User: The target is a TetR family transcriptional regulator C-terminal domain-containing protein from Gammaproteobacteria, possibly just one domain of it: MENLRVQSSSPVEALKGFIKQVVIDSQNEAPSCMCMLAKTVAELTDDQPELLSVAKNALKSVEDQFAQLIVEAQKKEEIDKSKDPQELARFLQIQITGLRVYAKTSDDNDPLEKMIDELFDHHPFQ

The starting design is a 65-residue minibinder: SSDIFRGFLRLLTKIARDFLKHGGIPDEYHRVARDFLREAEEVERNDPDEEELERIVRRAMAAFF

In silico complex, binder last:
């Protein structure tokens, strides 16, 4: 538990854990569970303006929580303090969407796990 | 920090409740939202530590996001 506790106190490690859970660990679950918010936006936009608004607000709120984690990571010097946390959060949310789709086509998750492990080591985070 | 995971928990709880008010979502999402709300209520009543908060938040993120 000590190693997990130390890793859990890191905002970057928390973000990596969220991404792995969403992209890799959830592949064995029903696809409809994996994209509740994104599928709602993509598939229900024309006939359900109130539901669309709920889903858009939810996605924005998740993005804001990512930005808050990124600010914490900047305070701990895990992410470059000069970067705009909202822009980084938007980039991250877009990457998660692409990774989820790609993971459903992949026979081997090792490359995706490596990409996630290294995600915060590269531009735009550094 | 536990403040961040509590923030996510409150956010996910609100999202789940908002979806349950609306009748246009798939039945599977209704079950996911209800099961999450039940677990979140129990966890919050029992003064959760950071590990418990992180665990429930991670599961809900995978189901919702």
């Amino acid at each position: 538990m000590e190693n997990l506790r130390v890793q859990s106190s890191s905002p970057v490690e928390a973000l990596k854990g969220f991404i792995k859970q969403v992209v890799i660990d959830s592949q064995n679950e029903a696809p409809s569970c994996m994209c509740m918010l994104a599928k709602t936006v993509a598939e229900l936009t024309d006939d359900q303006p109130e539901l669309l608004s709920v889903a858009k607000n939810a996605l924005k709120s998740v993005e804001d929580q990512f930005a808050q984690l990124i600010v914490e990571a900047q305070k701990k010097e895990e992410i470059d303090k000069s970067k705009d946390p909202q822009e980084l959060a938007r980039f991250l949310q877009i990457q998660i969407t692409g990774l989820r789709v790609y993971a459903k086509t992949s026979d081997d998750n090792d490359p995706l796990e490596k990409m996630i492990d290294e995600l915060f080591d590269h531009h735009p985070f550094q | 920090s536990s403040d961040i995971f509590r923030g996510f928990l409150r956010l996910l709880t609100k999202i789940a409740r908002d979806f349950l008010k609306h009748g246009g979502i798939p039945d599977e999402y209704h079950r996911v939202a209800r099961d999450f709300l039940r677990e979140a209520e129990e966890v919050e009543r029992n003064d959760p530590d950071e590990e418990e908060l992180e665990r429930i938040v991670r599961r809900a993120m995978a189901a919702f996001f």

How does it sit?

Model: The structures and outcomes here all come from computational prediction, so real binding may differ.

The binder's first helix lays a hydrophobic stripe along the target. Binder Ile4, Phe5 and Phe8 cover the patch around target Phe18, Phe66 and Leu69. Binder Leu11 meets target Ser61, Val62 and Gln65, binder Ile15 rests on target Ala58, and binder Phe19 nestles among target residues including Met36, Leu37, Thr40 and Leu51.

The second helix touches target Met36 through Tyr29. The third reaches target Phe18 through Val57 and Arg58, and ends with Phe64 forming a backbone hydrogen bond to target Leu37. The binder's terminal Phe65 lies against target Leu59, Val62, Gln93 and Ile96.

User: Is F8L/H22N predicted to improve binding, or is it a liability?

Model: It's a predicted liability. In the parent, Phe8 packs against target Gln65, Phe66 and Leu69, while loop residue His22 only grazes target Glu50 and Leu51. The variant has no reliable pose. Losing the large ring is a plausible cause, but the two mutations can't be separated.

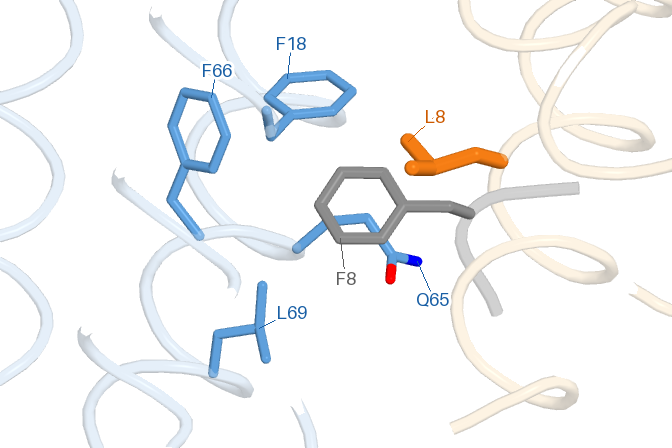
F8L beside target Phe18, Gln65, Phe66 and Leu69, with the old side chain gray, the new one orange and target residues blue. Throughout, dashed lines are the polar contacts of just the one model drawn; the discussion ignores those that don't recur across predictions.

User: Does E51L leave predicted binding unchanged?

Model: Yes, essentially unchanged. Glu51, in the binder's third helix, has no lasting target contact, and leucine merely brushes target Leu4. Binder Phe19 also loses contact with target Thr40. The added hydrophobic group seems to have little to cover, and the parent stays.

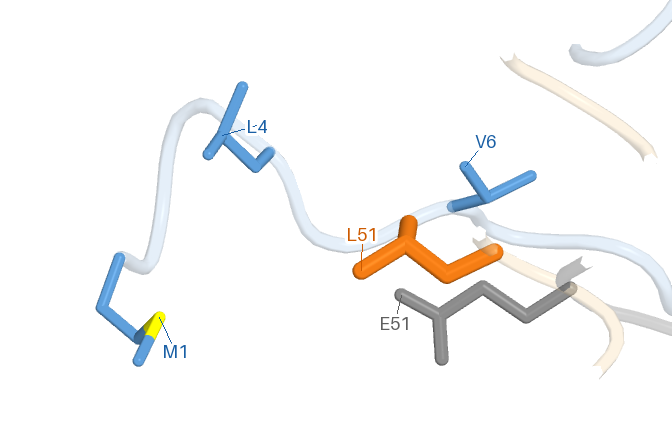
E51L with target Met1, Leu4 and Val6.

User: A63R: keep or toss, binding-wise?

Model: Either; predicted binding is about the same, so the parent stays. Ala63, late in the third helix, skims target Cys33, Met34 and Met36. Arginine forms a salt bridge with target Glu29, and its backbone hydrogen-bonds to target Cys35 and Met36. These additions bring no clear gain, perhaps because water competes well for exposed charges.

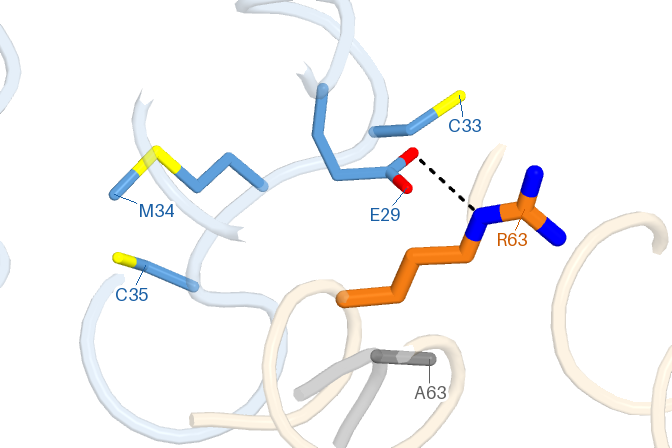
A63R with target Glu29, Cys33, Met34 and Cys35.

User: What happens to binding if we go with E51D?

Model: Nothing much is predicted, and it isn't adopted. Aspartate keeps the charge on a shorter side chain, and neither residue holds a steady contact. Together with the leucine result, this suggests binder position 51 lies outside the working interface.

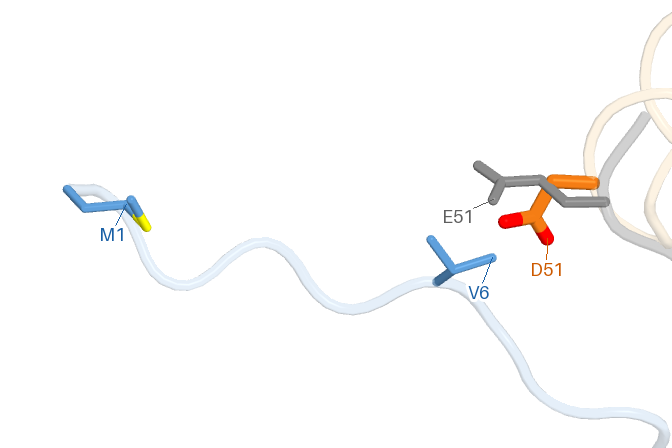
E51D with target Met1 and Val6.

User: Should D18Y help binding, or hurt it?

Model: It's expected to hurt. Asp18, in the binder's first helix, makes only glancing contact with target Val54. With tyrosine the complex can't be placed confidently, so there are no new contacts to explain the loss.

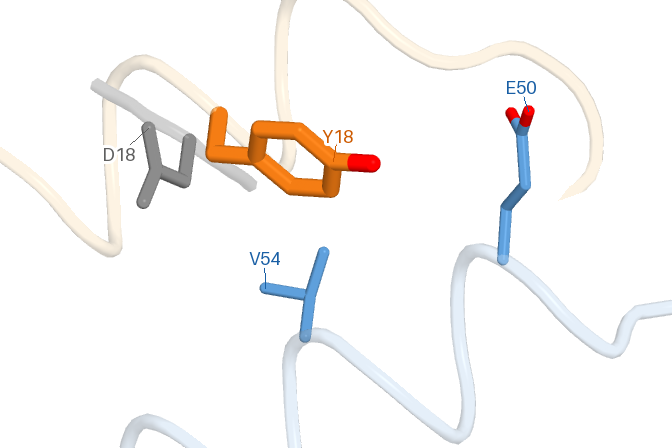
D18Y with target Glu50 and Val54.

User: Is binding expected to hold steady with L11Y?

Model: No, predicted binding drops sharply. Binder Leu11 sits mid-stripe against target Ser61, Val62 and Gln65, and the tyrosine variant finds no convincing pose. A longer, rigid ring tipped with a hydroxyl probably doesn't fit between the helices.

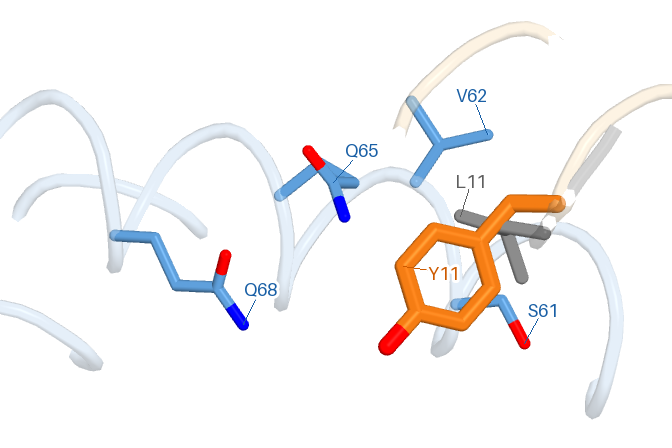
L11Y with target Ser61, Val62, Gln65 and Gln68.

User: Keep or toss V32T?

Model: Either, as modelled binding hardly moves; the parent stays. Val32, in the second helix, just brushes target Cys33, while threonine packs against target Met36. Binder Ile4 also picks up target Ala14, and binder Phe65 target Val22. Threonine has much the same shape as valine, which may be why its hydroxyl is tolerated.

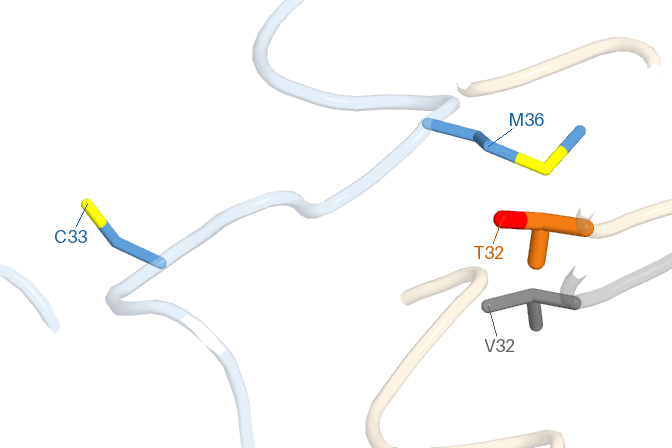
V32T with target Cys33 and Met36.

User: What happens with E28D?

Model: Predicted binding is roughly unchanged, so Glu28 remains. At this second-helix position, both acids only skirt target Ser32 and Cys33, leaving little for a shorter side chain to lose.

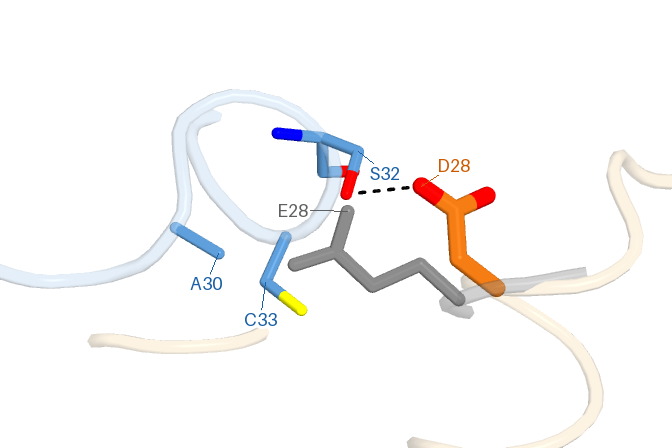
E28D with target Ala30, Ser32 and Cys33.

User: Does F64I improve binding in the model, or is it a liability?

Model: It improves predicted binding, and this variant becomes the parent. Binder Phe64 packs on target Met36 and makes a backbone hydrogen bond to target Leu37. Isoleucine both packs against and backbone-bonds to each of them, and binder Glu28 gains contact with target Met34. The compact side chain may let the end of the helix settle closer.

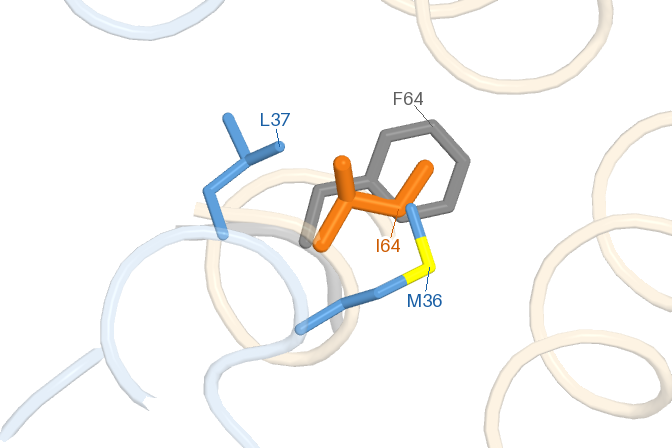
F64I with target Met36 and Leu37.

User: Does I4V leave predicted binding unchanged?

Model: No, it goes down, so Ile4 stays. At the start of the binder's first helix, both residues pack against target Leu69. The contacts alone don't explain the drop, though valine is a carbon smaller and may cover that surface less fully.

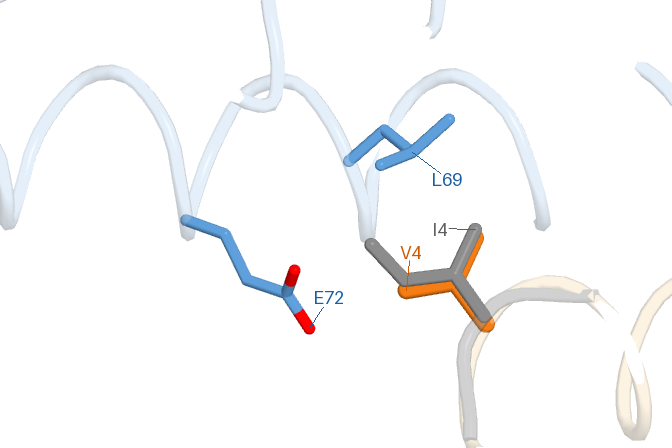
I4V with target Leu69 and Glu72.

User: F8M/R58T: keep or toss?

Model: Toss; predicted binding is far weaker. In this parent, Phe8 contacts target Phe18, Gln65, Phe66 and Leu69, but methionine retains only Phe18 and Gln65. Binder Arg58 lies along target Gly17, Phe18 and Gln21, whereas threonine touches Ser26 instead. Binder Glu28, Val57 and Met61 lose contacts too. Both helices appear to loosen around target Phe18, and neither mutation can be blamed alone.

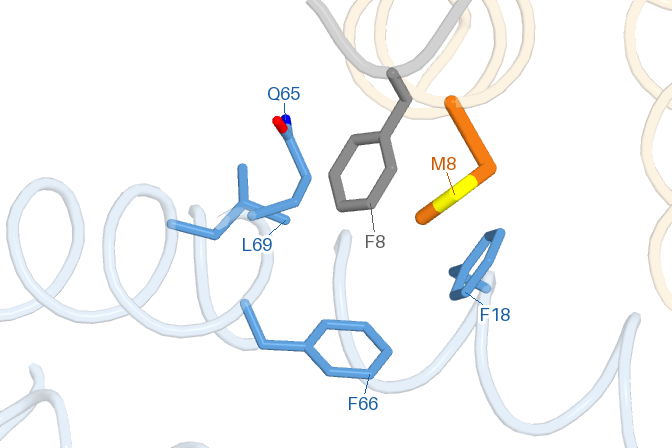
F8M with target Phe18, Gln65, Phe66 and Leu69.

User: What happens to binding if we go with G7A?

Model: It's predicted to improve, and Ala7 joins the parent. Glycine and alanine alike only graze target Gln65, so the benefit is probably indirect: alanine favors a helix and could steady the stripe. Binder Ile4 now reaches target Phe18, Phe5 packs on target Gln21, and Glu54 hydrogen-bonds to that glutamine. In exchange, binder Phe8, Val57 and Arg58 give up target Leu69, Phe18 and Gly17, respectively.

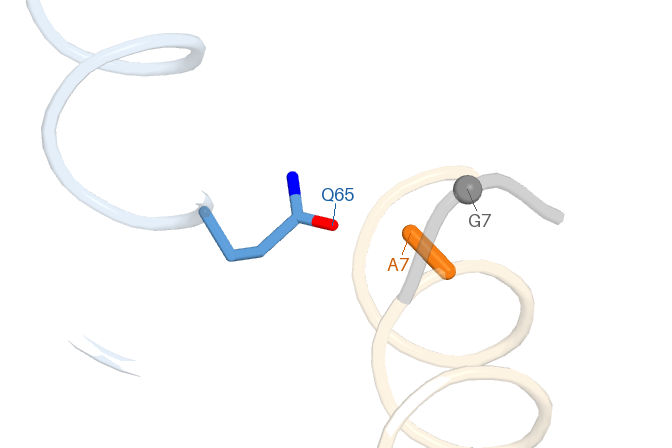
G7A with target Gln65.

User: Is I25W a predicted gain or a liability?

Model: Neither; it's neutral and isn't carried forward. Ile25, in the loop after the first helix, touches target Leu51, and tryptophan extends that to Thr40 and Val54. However, binder Ile4 loses target Phe18, and binder Arg58 loses target Ser26 and its salt bridge to Glu29. The gains and losses may cancel.

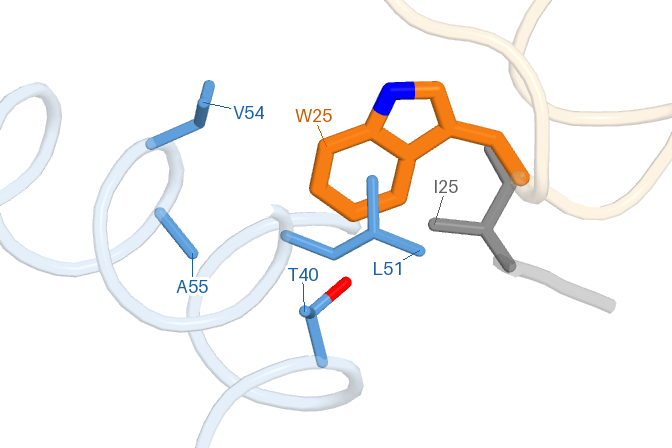
I25W with target Thr40, Leu51, Val54 and Ala55.

User: Does F19K leave binding where it is?

Model: No, predicted binding falls steeply. Binder Phe19 fills a largely nonpolar pocket lined by target Met36, Leu37, Thr40, Val54 and Ala55. With lysine, no dependable pose emerges. Removing the ring and putting a charge in that pocket are both likely to be costly.

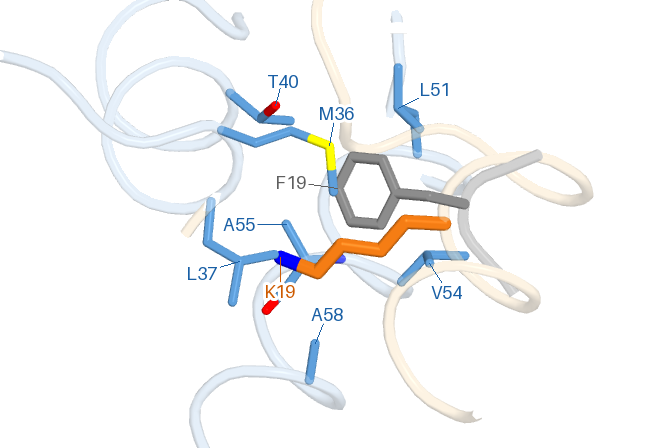
F19K, laid onto the parent's pose, with target Met36, Leu37, Thr40, Leu51, Val54, Ala55 and Ala58.

User: Would you keep or toss I15E?

Model: Toss; binding is expected to be much worse. Binder Ile15 rests on target Ala58. Glutamate keeps that contact and hydrogen-bonds to target Ser61, but the pose shifts. Binder Val32, Val57 and Met61 gain contacts, while Ile4, Phe5 and Phe8 lose target Phe18, Gln21 and Phe66, respectively. The hydrogen bond probably can't repay the cost of placing a carboxylate in the hydrophobic stripe.

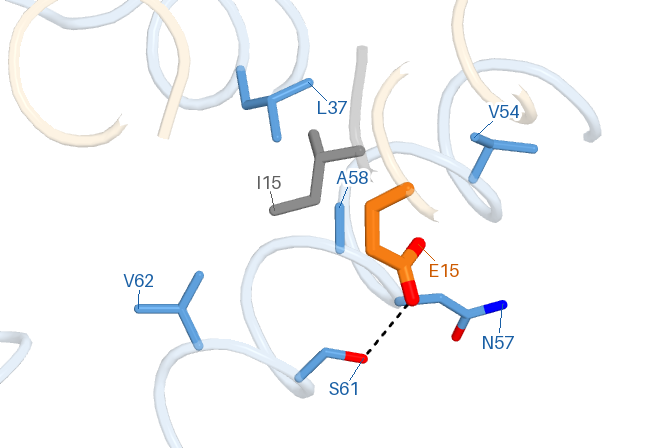
I15E with target Leu37, Val54, Asn57, Ala58, Ser61 and Val62.

User: What happens if we go with Y29L/F65V?

Model: Predicted binding improves, and both mutations enter the parent. Binder Leu29 covers target Met36 and Lys39, just as tyrosine does. Binder Phe65 touches target Leu59, Val62 and Gln93, while valine keeps only Val62. Elsewhere, binder Val57 regains target Phe18 and Phe19 loses target Val54. Smaller side chains may let the binder seat more easily, but the contacts give no clear reason, and either mutation could be responsible.

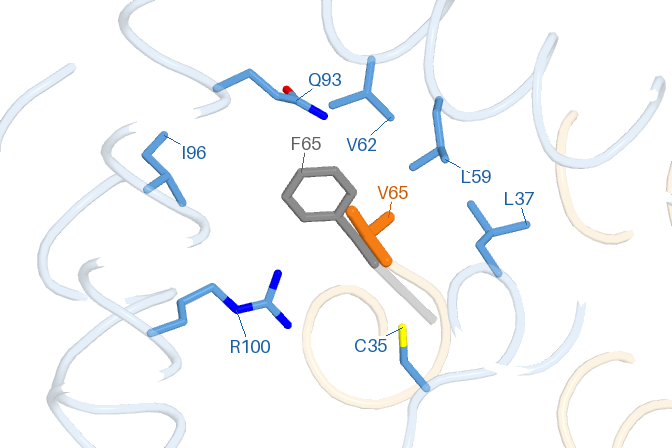
F65V with target Cys35, Leu37, Leu59, Val62, Gln93, Ile96 and Arg100.

User: Does A62V help predicted binding, or work against it?

Model: It works against it, so Ala62 stays. This third-helix alanine lightly touches target Ser26, Ala30, Cys35 and Arg100. Valine packs against target Val22, Asp25 and Glu29, and its backbone bonds to Arg100. Binder Gly24 and Arg58 also find new polar partners. Yet binder Ile4 loses target Phe18, and Phe5 and Arg58 lose their packing and hydrogen bond, respectively, with target Gln21. The added bulk may nudge the binder away from that patch.

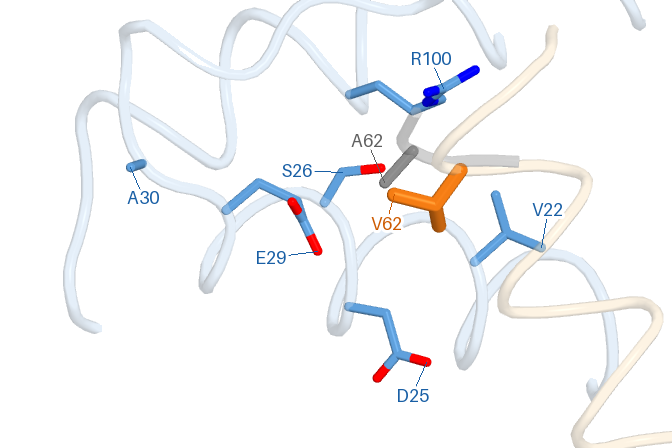
A62V with target Val22, Asp25, Ser26, Glu29, Ala30 and Arg100.

User: On this parent, does I4V leave binding unchanged?

Model: No, predicted binding goes down, and the variant is dropped. Binder Ile4 spans target Phe18 and Leu69, while valine reaches only Leu69. Valine also fares worse in the earlier parent, which lacks that Phe18 contact, so fuller coverage of the whole patch is the likelier reason isoleucine is favored.

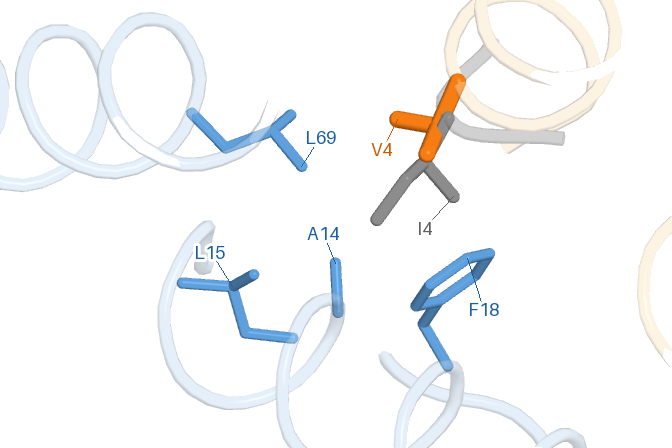
I4V with target Ala14, Leu15, Phe18 and Leu69.

User: F5Y: keep or toss, binding-wise?

Model: Either; predicted binding is about level, and Phe5 stays. Both rings pack against target Phe18 and Gln21, so the added hydroxyl seems to have room without contributing anything.

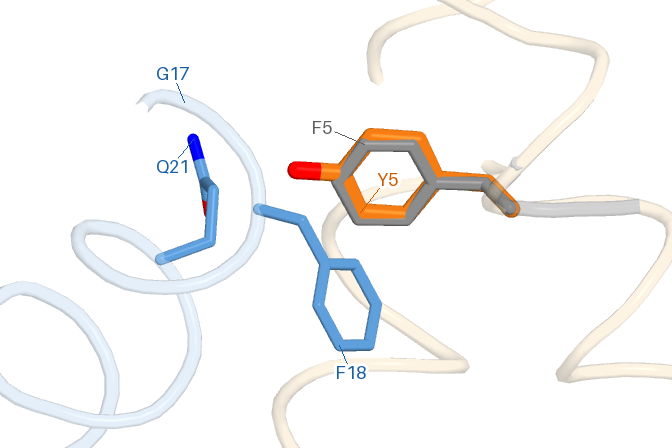
F5Y with target Gly17, Phe18 and Gln21.

User: Which design comes out best overall?

Model: The one carrying G7A/Y29L/F64I/F65V, which has a confidently modelled interface and is predicted to bind far better than the start: SSDIFRAFLRLLTKIARDFLKHGGIPDELHRVARDFLREAEEVERNDPDEEELERIVRRAMAAIV

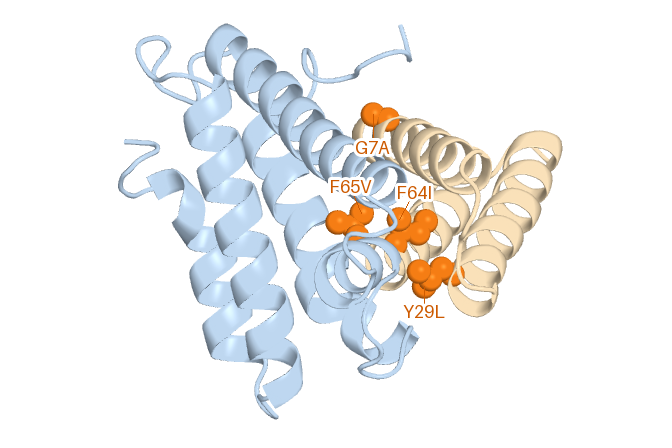
The whole final complex, with the target pale blue, the binder pale orange and side chains that differ from the start as orange spheres.

User: So what does this target want from a binder?

Model: The predictions favor a hydrophobic stripe on a steady first helix. That means isoleucine over valine at binder position 4 and an aromatic ring at 5, both near target Phe18, with alanine over glycine at 7. Leu11 suits target Val62 and its neighbors, Ile15 suits target Ala58, and Phe19 suits the pocket by target Met36, Thr40 and Leu51. Phe8 looks worth keeping, though it is only ever changed alongside another residue.

In the third helix, they favor a small residue at 62 and isoleucine at 64, whose backbone bonds to target Leu37. Binder Glu54 and Arg58 supply polar contacts to target Gln21, with Arg58 also pairing with target Glu29, although neither is changed on its own. Leu29 and Val65 are favored as a pair.

The changes to avoid are charges at binder positions 15 and 19, tyrosine at 11 or 18, and valine at 62. Those tried at 25, 28, 32, 51 and 63 make little predicted difference, even when they add contacts. Preserving the fit of the hydrophobic stripe appears to matter more than reaching extra target residues.